The binder covered a patch of β-strands and loops on the TfoX N-terminal domain-containing protein from Micrococcales, where methionines and aromatic side chains lay among charged residues. The binder had two helices, and the first supplied most of the contacts. All structures and binding effects described here were predicted by computation, not measured in a laboratory.

Target sequence: MAAAERPARDALAARIRELLDGRVVREVSMFGSRAFMVDERMAVTAGKDGELLVHVAPSRHAELIESTAAEQAFMGERTMGPGWLHVAPEHVQAEDALQFWVDVSLERAG

Starting binder sequence: SLEEELERILEQIEDFLDYMLYPMSREMARIRRLKDPKKAAEAKKKFYEDAKDAIAQFIDFPIYLLNKFKKKLKKQ

Modelled complex:
């Protein structure tokens, strides 16, 4: 087995899956990442190195960048649109930190 | 309204494309930084296999959403 290839991603994905227990969830693997779709909308993605990509309501974007350790998500030098936030692995180690990001991803206007 | 539903579907498709493109661009950057030719070749092969899967999902998910909308247009 490729012991180091995805242990951080798999560990984070397992934690996310547990926090989403009881919801309608579809998991999608893309390029080593594991995305979690809740109610047919993108919520969070466990990245290859244990980082988190979070989709939040666009109105929350600037506030969360200012008030948390979340950063603007980038595709190379190009930013992703409003509401896409990158959270480094060290900032989702605590279970309450991960719970916060999962909860925020679920606050979408519905 | 059908207009509101169409707008929601287009938003879902846009969000899906962003999800696909984000991890793809990160993996491309990672592969470009690999110095070992053997590791780079292995990673590129995996990347192309992942790309084939992603293209299938890129096609299937928007088609799924649009078919749901199409059924509502034909409902008698």
């Amino acid at each position: 087995m490729a012991a180091a290839e995805r242990p951080a991603r798999d560990a984070l994905a397992a934690r996310i899956r547990e926090l989403l227990d009881g919801r309608v969830v579809r998991e999608v693997s893309m390029f080593g990442s594991r995305a979690f779709m809740v109610d047919e909308r993108m919520a969070v993605t466990a990245g290859k190195d244990g980082e988190l990509l979070v989709h939040v309501a666009p109105s929350r974007h600037a506030e969360l960048i200012e008030s948390t350790a979340a950063e603007q998500a980038f595709m190379g030098e190009r930013t992703m649109g409003p509401g896409w936030l990158h959270v480094a692995p060290e900032h989702v180690q605590a279970e309450d930190a991960l719970q916060f990001w999962v909860d925020v991803s679920l606050e979408r206007a519905g | 309204s059908l207009e509101e539903e169409l707008e929601r579907i287009l938003e879902q498709i846009e969000d899906f494309l962003d999800y696909m493109l984000y991890p793809m661009s990160r993996e491309m950057a990672r592969i470009r930084r690999l110095k070992d030719p053997k590791k780079a070749a292995e990673a590129k092969k995996k990347f192309y296999e992942d790309a084939k899967d992603a293209i299938a999902q890129f096609i299937d998910f928007p088609i799924y959403l649009l078919n749901k909308f199409k059924k509502k247009l034909k409902k008698q």

Each variant was made from the best design so far, called the parent, and compared with it.

The first variant carried R8Q, at a first-helix arginine that only grazed the target's Arg41. The calculation disfavored it. No reliable binding pose emerged, a result that so marginal a contact did not explain.

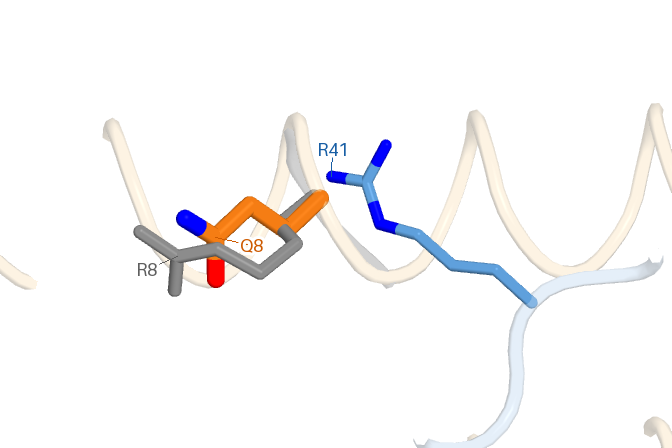
R8Q near target Arg41, with the old side chain in gray, the new one in orange and target residues in blue. Here and below, any dashes link polar atoms that lie close in one sampled model; the text goes by what most predictions agree on, which may be fewer bonds.

E11D shortened a first-helix glutamate that had no lasting contact with the target. The calculation was indifferent to it, and the parent stayed. The aspartate also found no steady partner, so side-chain length probably mattered little in this setting.

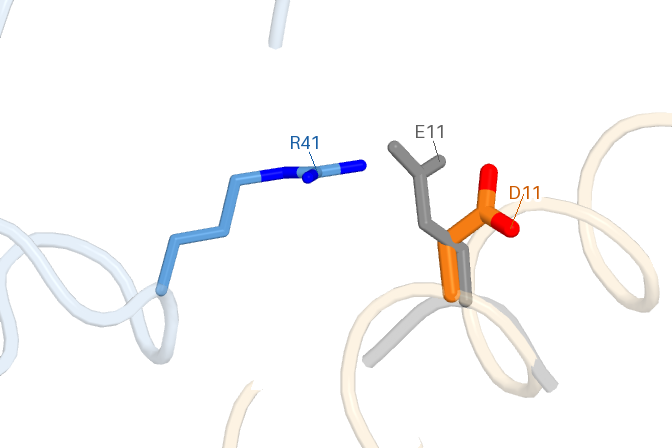
E11D beside target Arg41.

Y19V/A51T changed both helices. Binder Tyr19 had packed against the target's Met42, Thr45, Leu53 and Trp84 and hydrogen-bonded to the backbone of Ala43 and Val44, while binder Ala51 touched target Phe31. Strongly favored by the calculation, the pair became the new parent. Val19 kept Met42 and Trp84, Thr51 kept Phe31, and binder Pro23 gained target Ser33. A compact hydrophobic residue may have seated the helix better despite the lost hydrogen bonds, but neither mutation was tested alone.

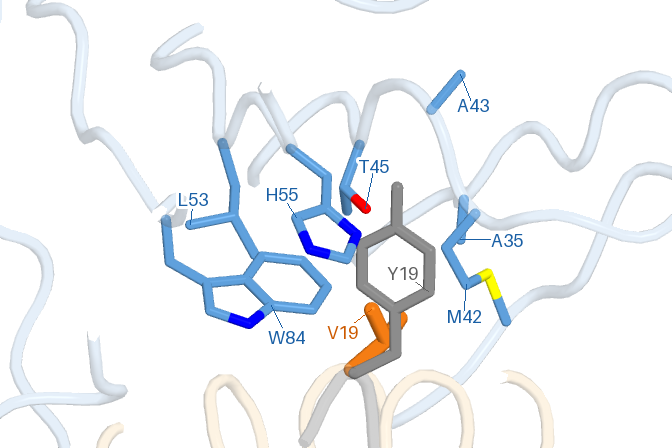
Y19V among target Ala35, Met42, Ala43, Thr45, Leu53, His55 and Trp84.

D15E lengthened a first-helix aspartate that lay against the target's His55 and Trp84 and formed a salt bridge with Arg108. It was disfavored. The glutamate added a bridge to Arg41 but left Trp84, and binder Phe16 lost target Met30. The close fit of the shorter acid seemed worth more than extra charge pairing.

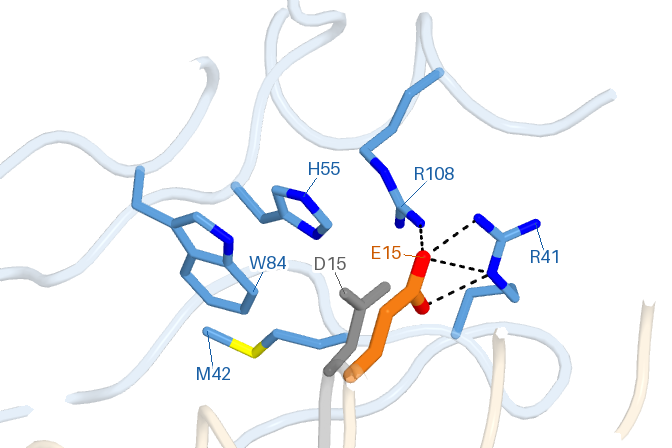
D15E with target Arg41, Met42, His55, Trp84 and Arg108.

In the second helix, K68H replaced a lysine paired with the target's Glu40. The calculation came down heavily against it. Histidine, shorter and mostly uncharged at neutral pH, made no stable contact, and binder Ala54 and Gln57 lost target Met30. Removing the salt bridge may have loosened this helix's hold.

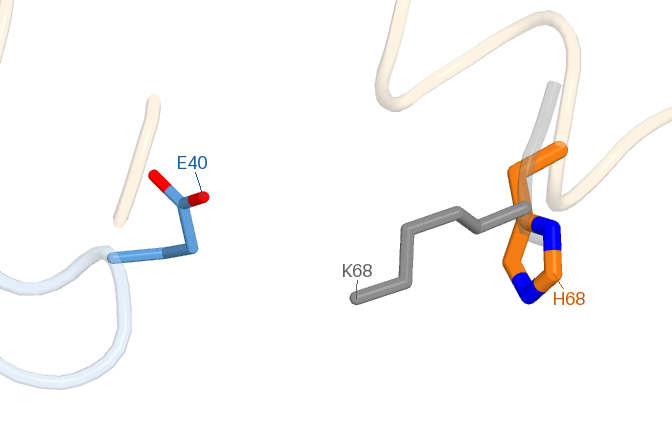
K68H opposite target Glu40.

R8D/Y22R reversed the binder's charge near target Arg41 and replaced a first-helix tyrosine resting on the target's Leu53, Phe74, Met75 and Met80. The variant was strongly disfavored, and no dependable pose was found. A charged arginine would be expected to suit that greasy patch poorly, but changing Arg8 alone had already unsettled the starting design, so either mutation could have been responsible.

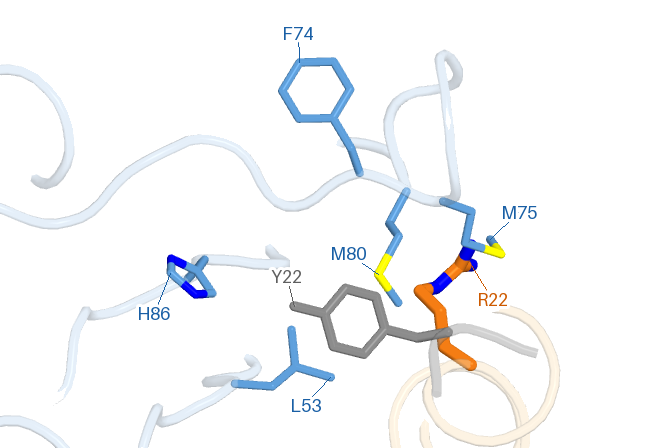
Y22R, overlaid on the parent's pose, with target Leu53, Phe74, Met75, Met80 and His86.

P23K/L65E replaced a first-helix proline touching the target's Phe31 and Ser33, along with a second-helix leucine that brushed target Glu40. The calculation neither favored nor disfavored the pair, and the parent was retained. Lys23 kept the proline's partners and hydrogen-bonded to target Ser33 and Thr45, while Glu65 had no persistent contact. Position 23 apparently had room for a longer side chain, though opposing effects could have canceled.

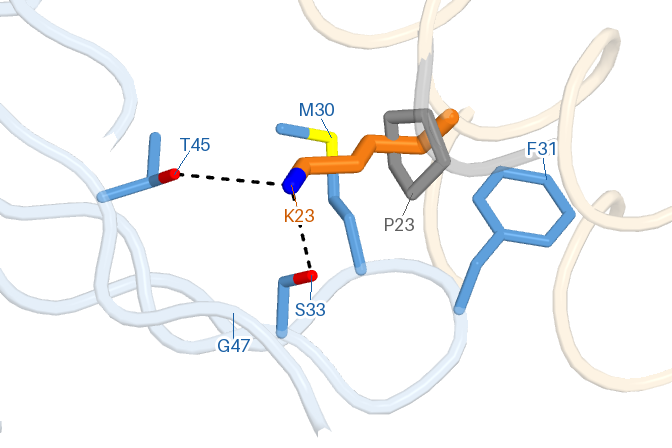
P23K with target Met30, Phe31, Ser33, Thr45 and Gly47.

K46Y removed a second-helix lysine that sat near the target's similarly charged Arg6. The calculation disfavored this change. The tyrosine made no regular contact, and the interface offered no clear reason why relieving an apparent repulsion should hurt.

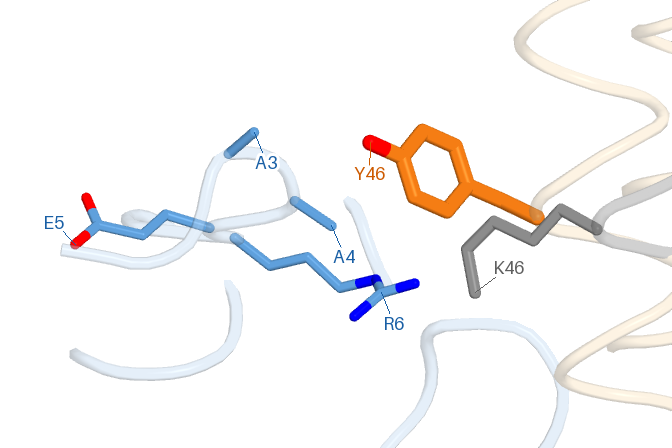
K46Y near target Ala3, Ala4, Glu5 and Arg6.

D18A trimmed a first-helix aspartate lying against the target's Trp84. It was favored by a wide margin and joined Y19V/A51T in the parent. Alanine kept the tryptophan contact, while binder Gln12 and Asp15 formed new hydrogen bonds to the backbone of target Asp39 and Met42, respectively. A methyl group probably suited the aromatic ring better than a carboxylate, which is costly to strip of water, and alanine also tends to stabilize helices.

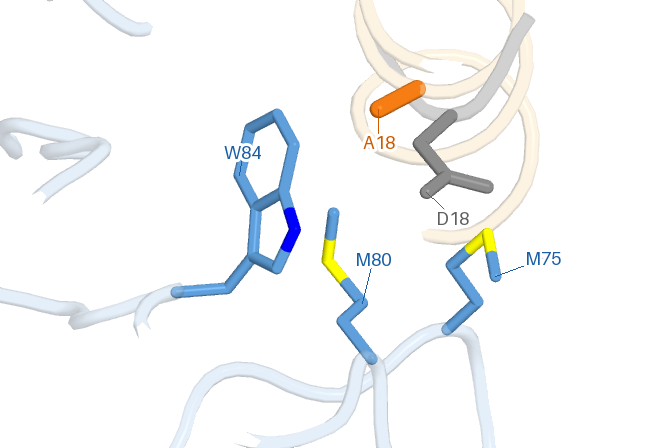
D18A with target Met75, Met80 and Trp84.

D15G removed a binder side chain that now packed against the target's Arg41, Met42 and Trp84, with a salt bridge to Arg41 and hydrogen bonds to His55 and the Met42 backbone. The calculation strongly disfavored it. Glycine made only glancing contact with Met42 and Trp84 and may also have weakened the helix. Together with D15E, this suggested that both the charge and the length of aspartate fitted the site.

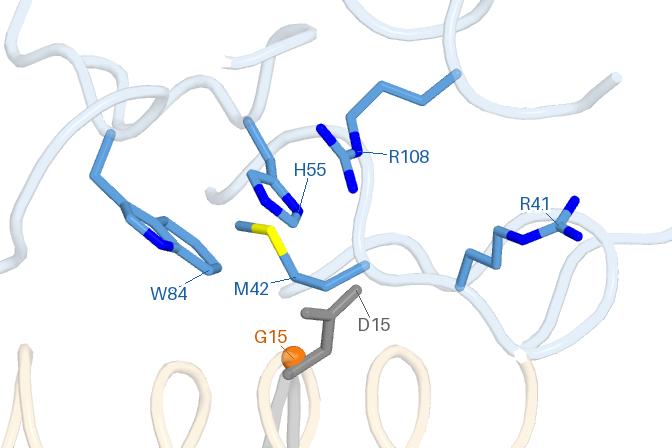
D15G with target Arg41, Met42, His55, Trp84 and Arg108.

A54Y enlarged a second-helix alanine that sat against the target's Met30 and Phe31. This was heavily disfavored. The tyrosine reached target Ser29 as well, but binder Gln12 and Asp15 lost their bonds to the Asp39 and Met42 backbone. The ring may have been too bulky, shifting the binder on the surface.

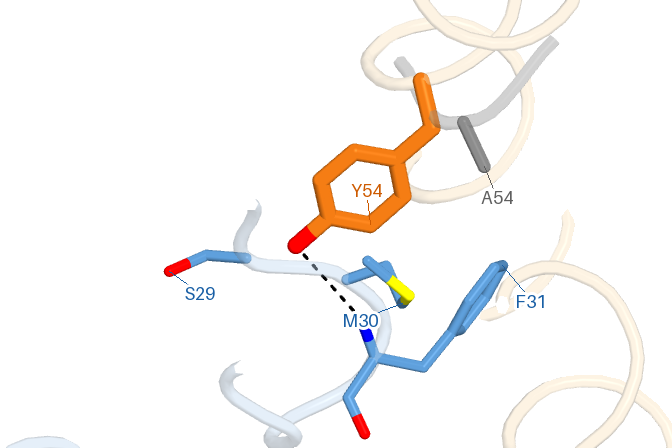
A54Y against target Ser29, Met30 and Phe31.

S25I put a branched hydrophobic residue in place of a first-helix serine touching target Met75. The calculation disfavored it by a large margin. Isoleucine still met Met75, but the same backbone bonds from binder Gln12 and Asp15 disappeared. Extra bulk beside this target loop probably displaced the helix.

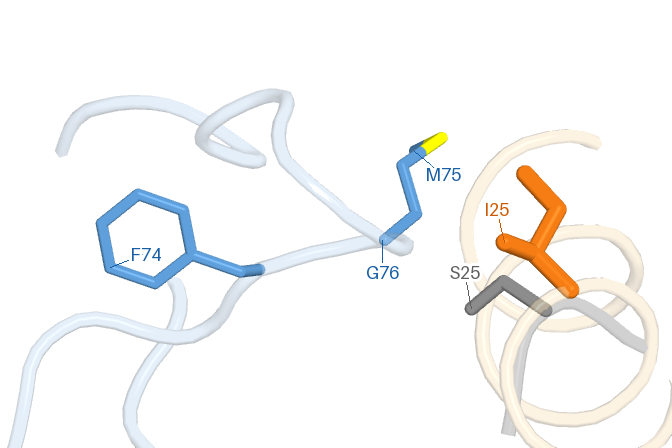
S25I beside target Phe74, Met75 and Gly76.

Q12E gave a negative charge to a first-helix glutamine that hydrogen-bonded to the backbone of target Asp39 and packed against Glu40 and Arg41. It was strongly disfavored by the calculation. The glutamate left the acidic loop, bridging to target Arg41 and Arg108 and bonding to the Met42 backbone, a bond that binder Asp15 lost. It may have competed with Asp15, and unlike glutamine it could not donate a hydrogen bond.

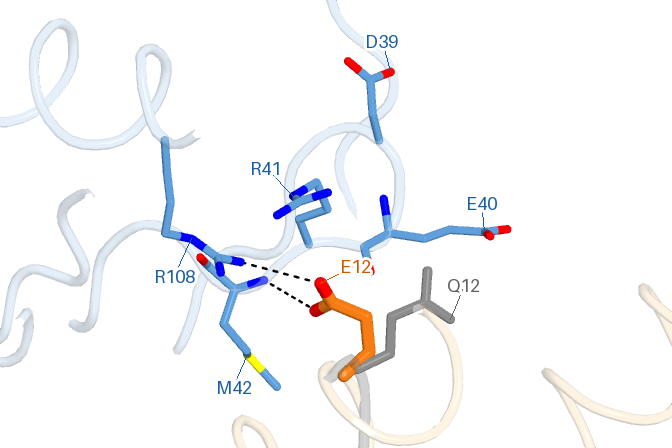
Q12E with target Asp39, Glu40, Arg41, Met42 and Arg108.

R26N shortened and neutralized a first-helix arginine that lay along the target's Glu51 in a salt bridge. The calculation favored the parent over this variant. Asparagine hydrogen-bonded to the backbone of target Gly76 instead, apparently too little to repay the lost ion pair.

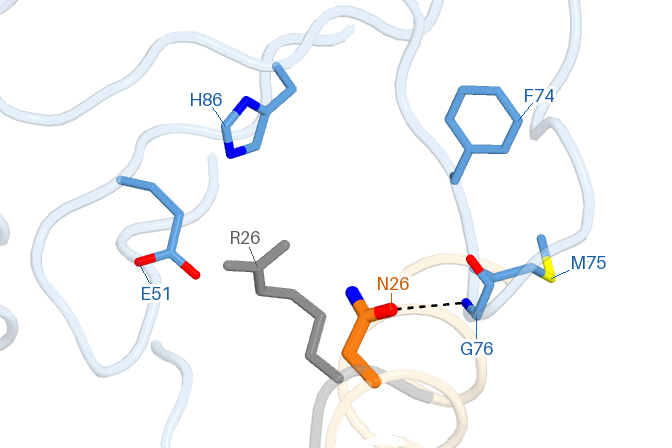
R26N with target Glu51, Phe74, Met75, Gly76 and His86.

E11D/Q57N shortened a residue in each helix. In this parent, Glu11 formed a salt bridge with target Arg41, while Gln57 hydrogen-bonded to the backbone of target Ser29 and touched Met30. The combination was sharply disfavored. Asp11 hardly reached Arg41, and Asn57 held no partner, so both appeared too short. The earlier neutral result for E11D did not single out Q57N as the cause, because Glu11 had since gained a contact to lose.

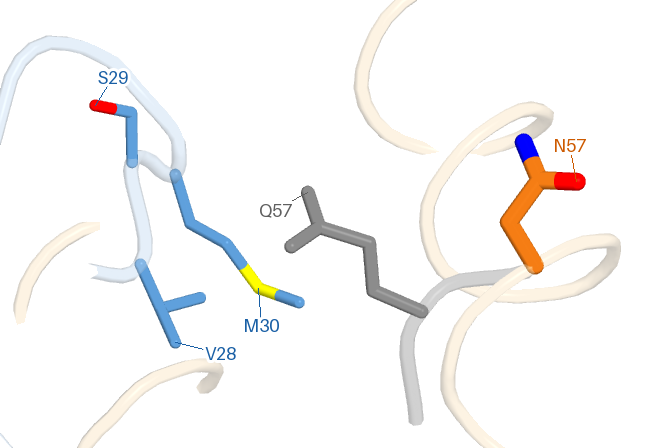
Q57N near target Val28, Ser29 and Met30.

S25K placed a long, charged side chain where the binder's serine touched target Met75. It was disfavored, though less severely than S25I. Lysine contacted target Met75 and Gly76, and binder Gln12 and Asp15 again lost their bonds to the Asp39 and Met42 backbone. Both results suggested limited space, which flexible lysine may have accommodated more easily.

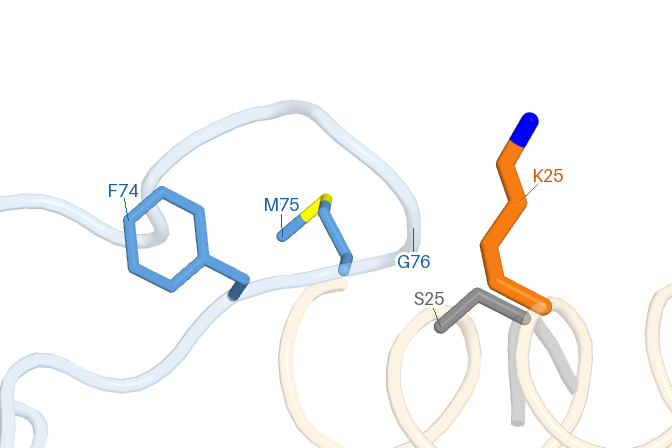
S25K beside target Phe74, Met75 and Gly76.

E27K reversed the charge of a first-helix glutamate that formed a salt bridge with target Lys48. The calculation weighed strongly against it. The new lysine rested on target Phe31, and the bridge was gone. With binder Arg30 also nearby, positive charge probably became crowded around Lys48.

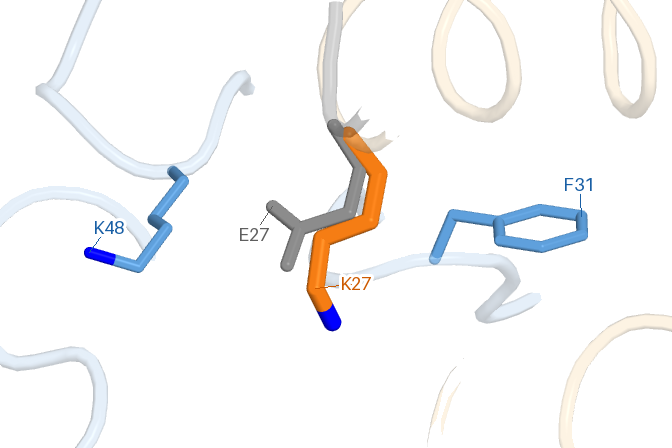
E27K with target Phe31 and Lys48.

P23L replaced the binder proline lying against the target's Phe31 and Ser33. The calculation favored it, and it was carried forward. Leucine kept both partners and extended to target Met30 and Thr45, while binder Phe16 gained target Met42. It probably filled the space that lysine had also reached, this time with a nonpolar surface, and replacing proline may have regularized the helix.

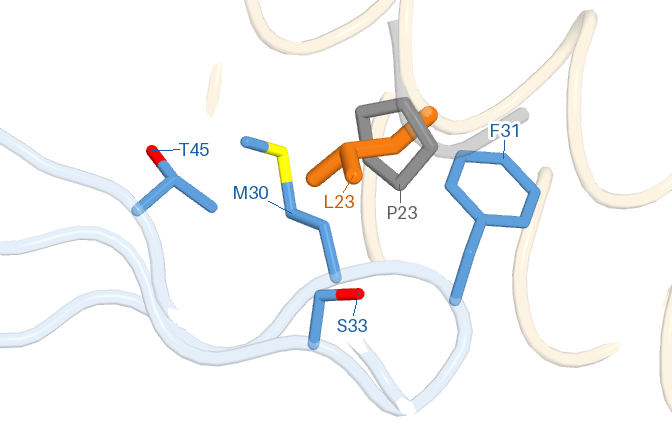
P23L with target Met30, Phe31, Ser33 and Thr45.

The best design overall carried D18A/Y19V/P23L/A51T. It was strongly favored over the starting binder, and its interface was predicted with confidence.

Final binder sequence: SLEEELERILEQIEDFLAVMLYLMSREMARIRRLKDPKKAAEAKKKFYEDTKDAIAQFIDFPIYLLNKFKKKLKKQ

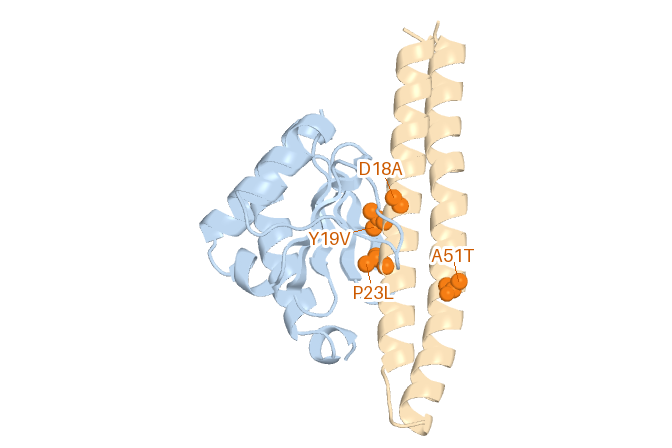
The final complex, with the target in pale blue, the binder in pale orange and the side chains that differ from the start as orange spheres.

The predictions favored a nonpolar center with closely matched side-chain sizes: binder Ala18 against target Trp84, leucine at 23 against target Met30 and Phe31, and Val19 by target Met42, the last tested only alongside Thr51. Binder Phe16 and Tyr22 supplied further hydrophobic packing, while positions 25 and 54 did best when small.

Around that center, the predictions favored specific polar partners: binder Gln12 for the target's Asp39–Glu40 backbone, Asp15 for His55 and the nearby arginines, Arg26 for Glu51 and Glu27 for Lys48. They also favored keeping binder Arg8, Lys46 and Lys68, and the reach of Glu11 and Gln57 taken together. The changes to avoid were an acid at 12 or 18, bulk at 25 or 54, a longer or missing side chain at 15, and loss of the charge pairs at 26 and 27. Added contacts alone did not ensure better predicted binding, particularly when they disturbed those already in place.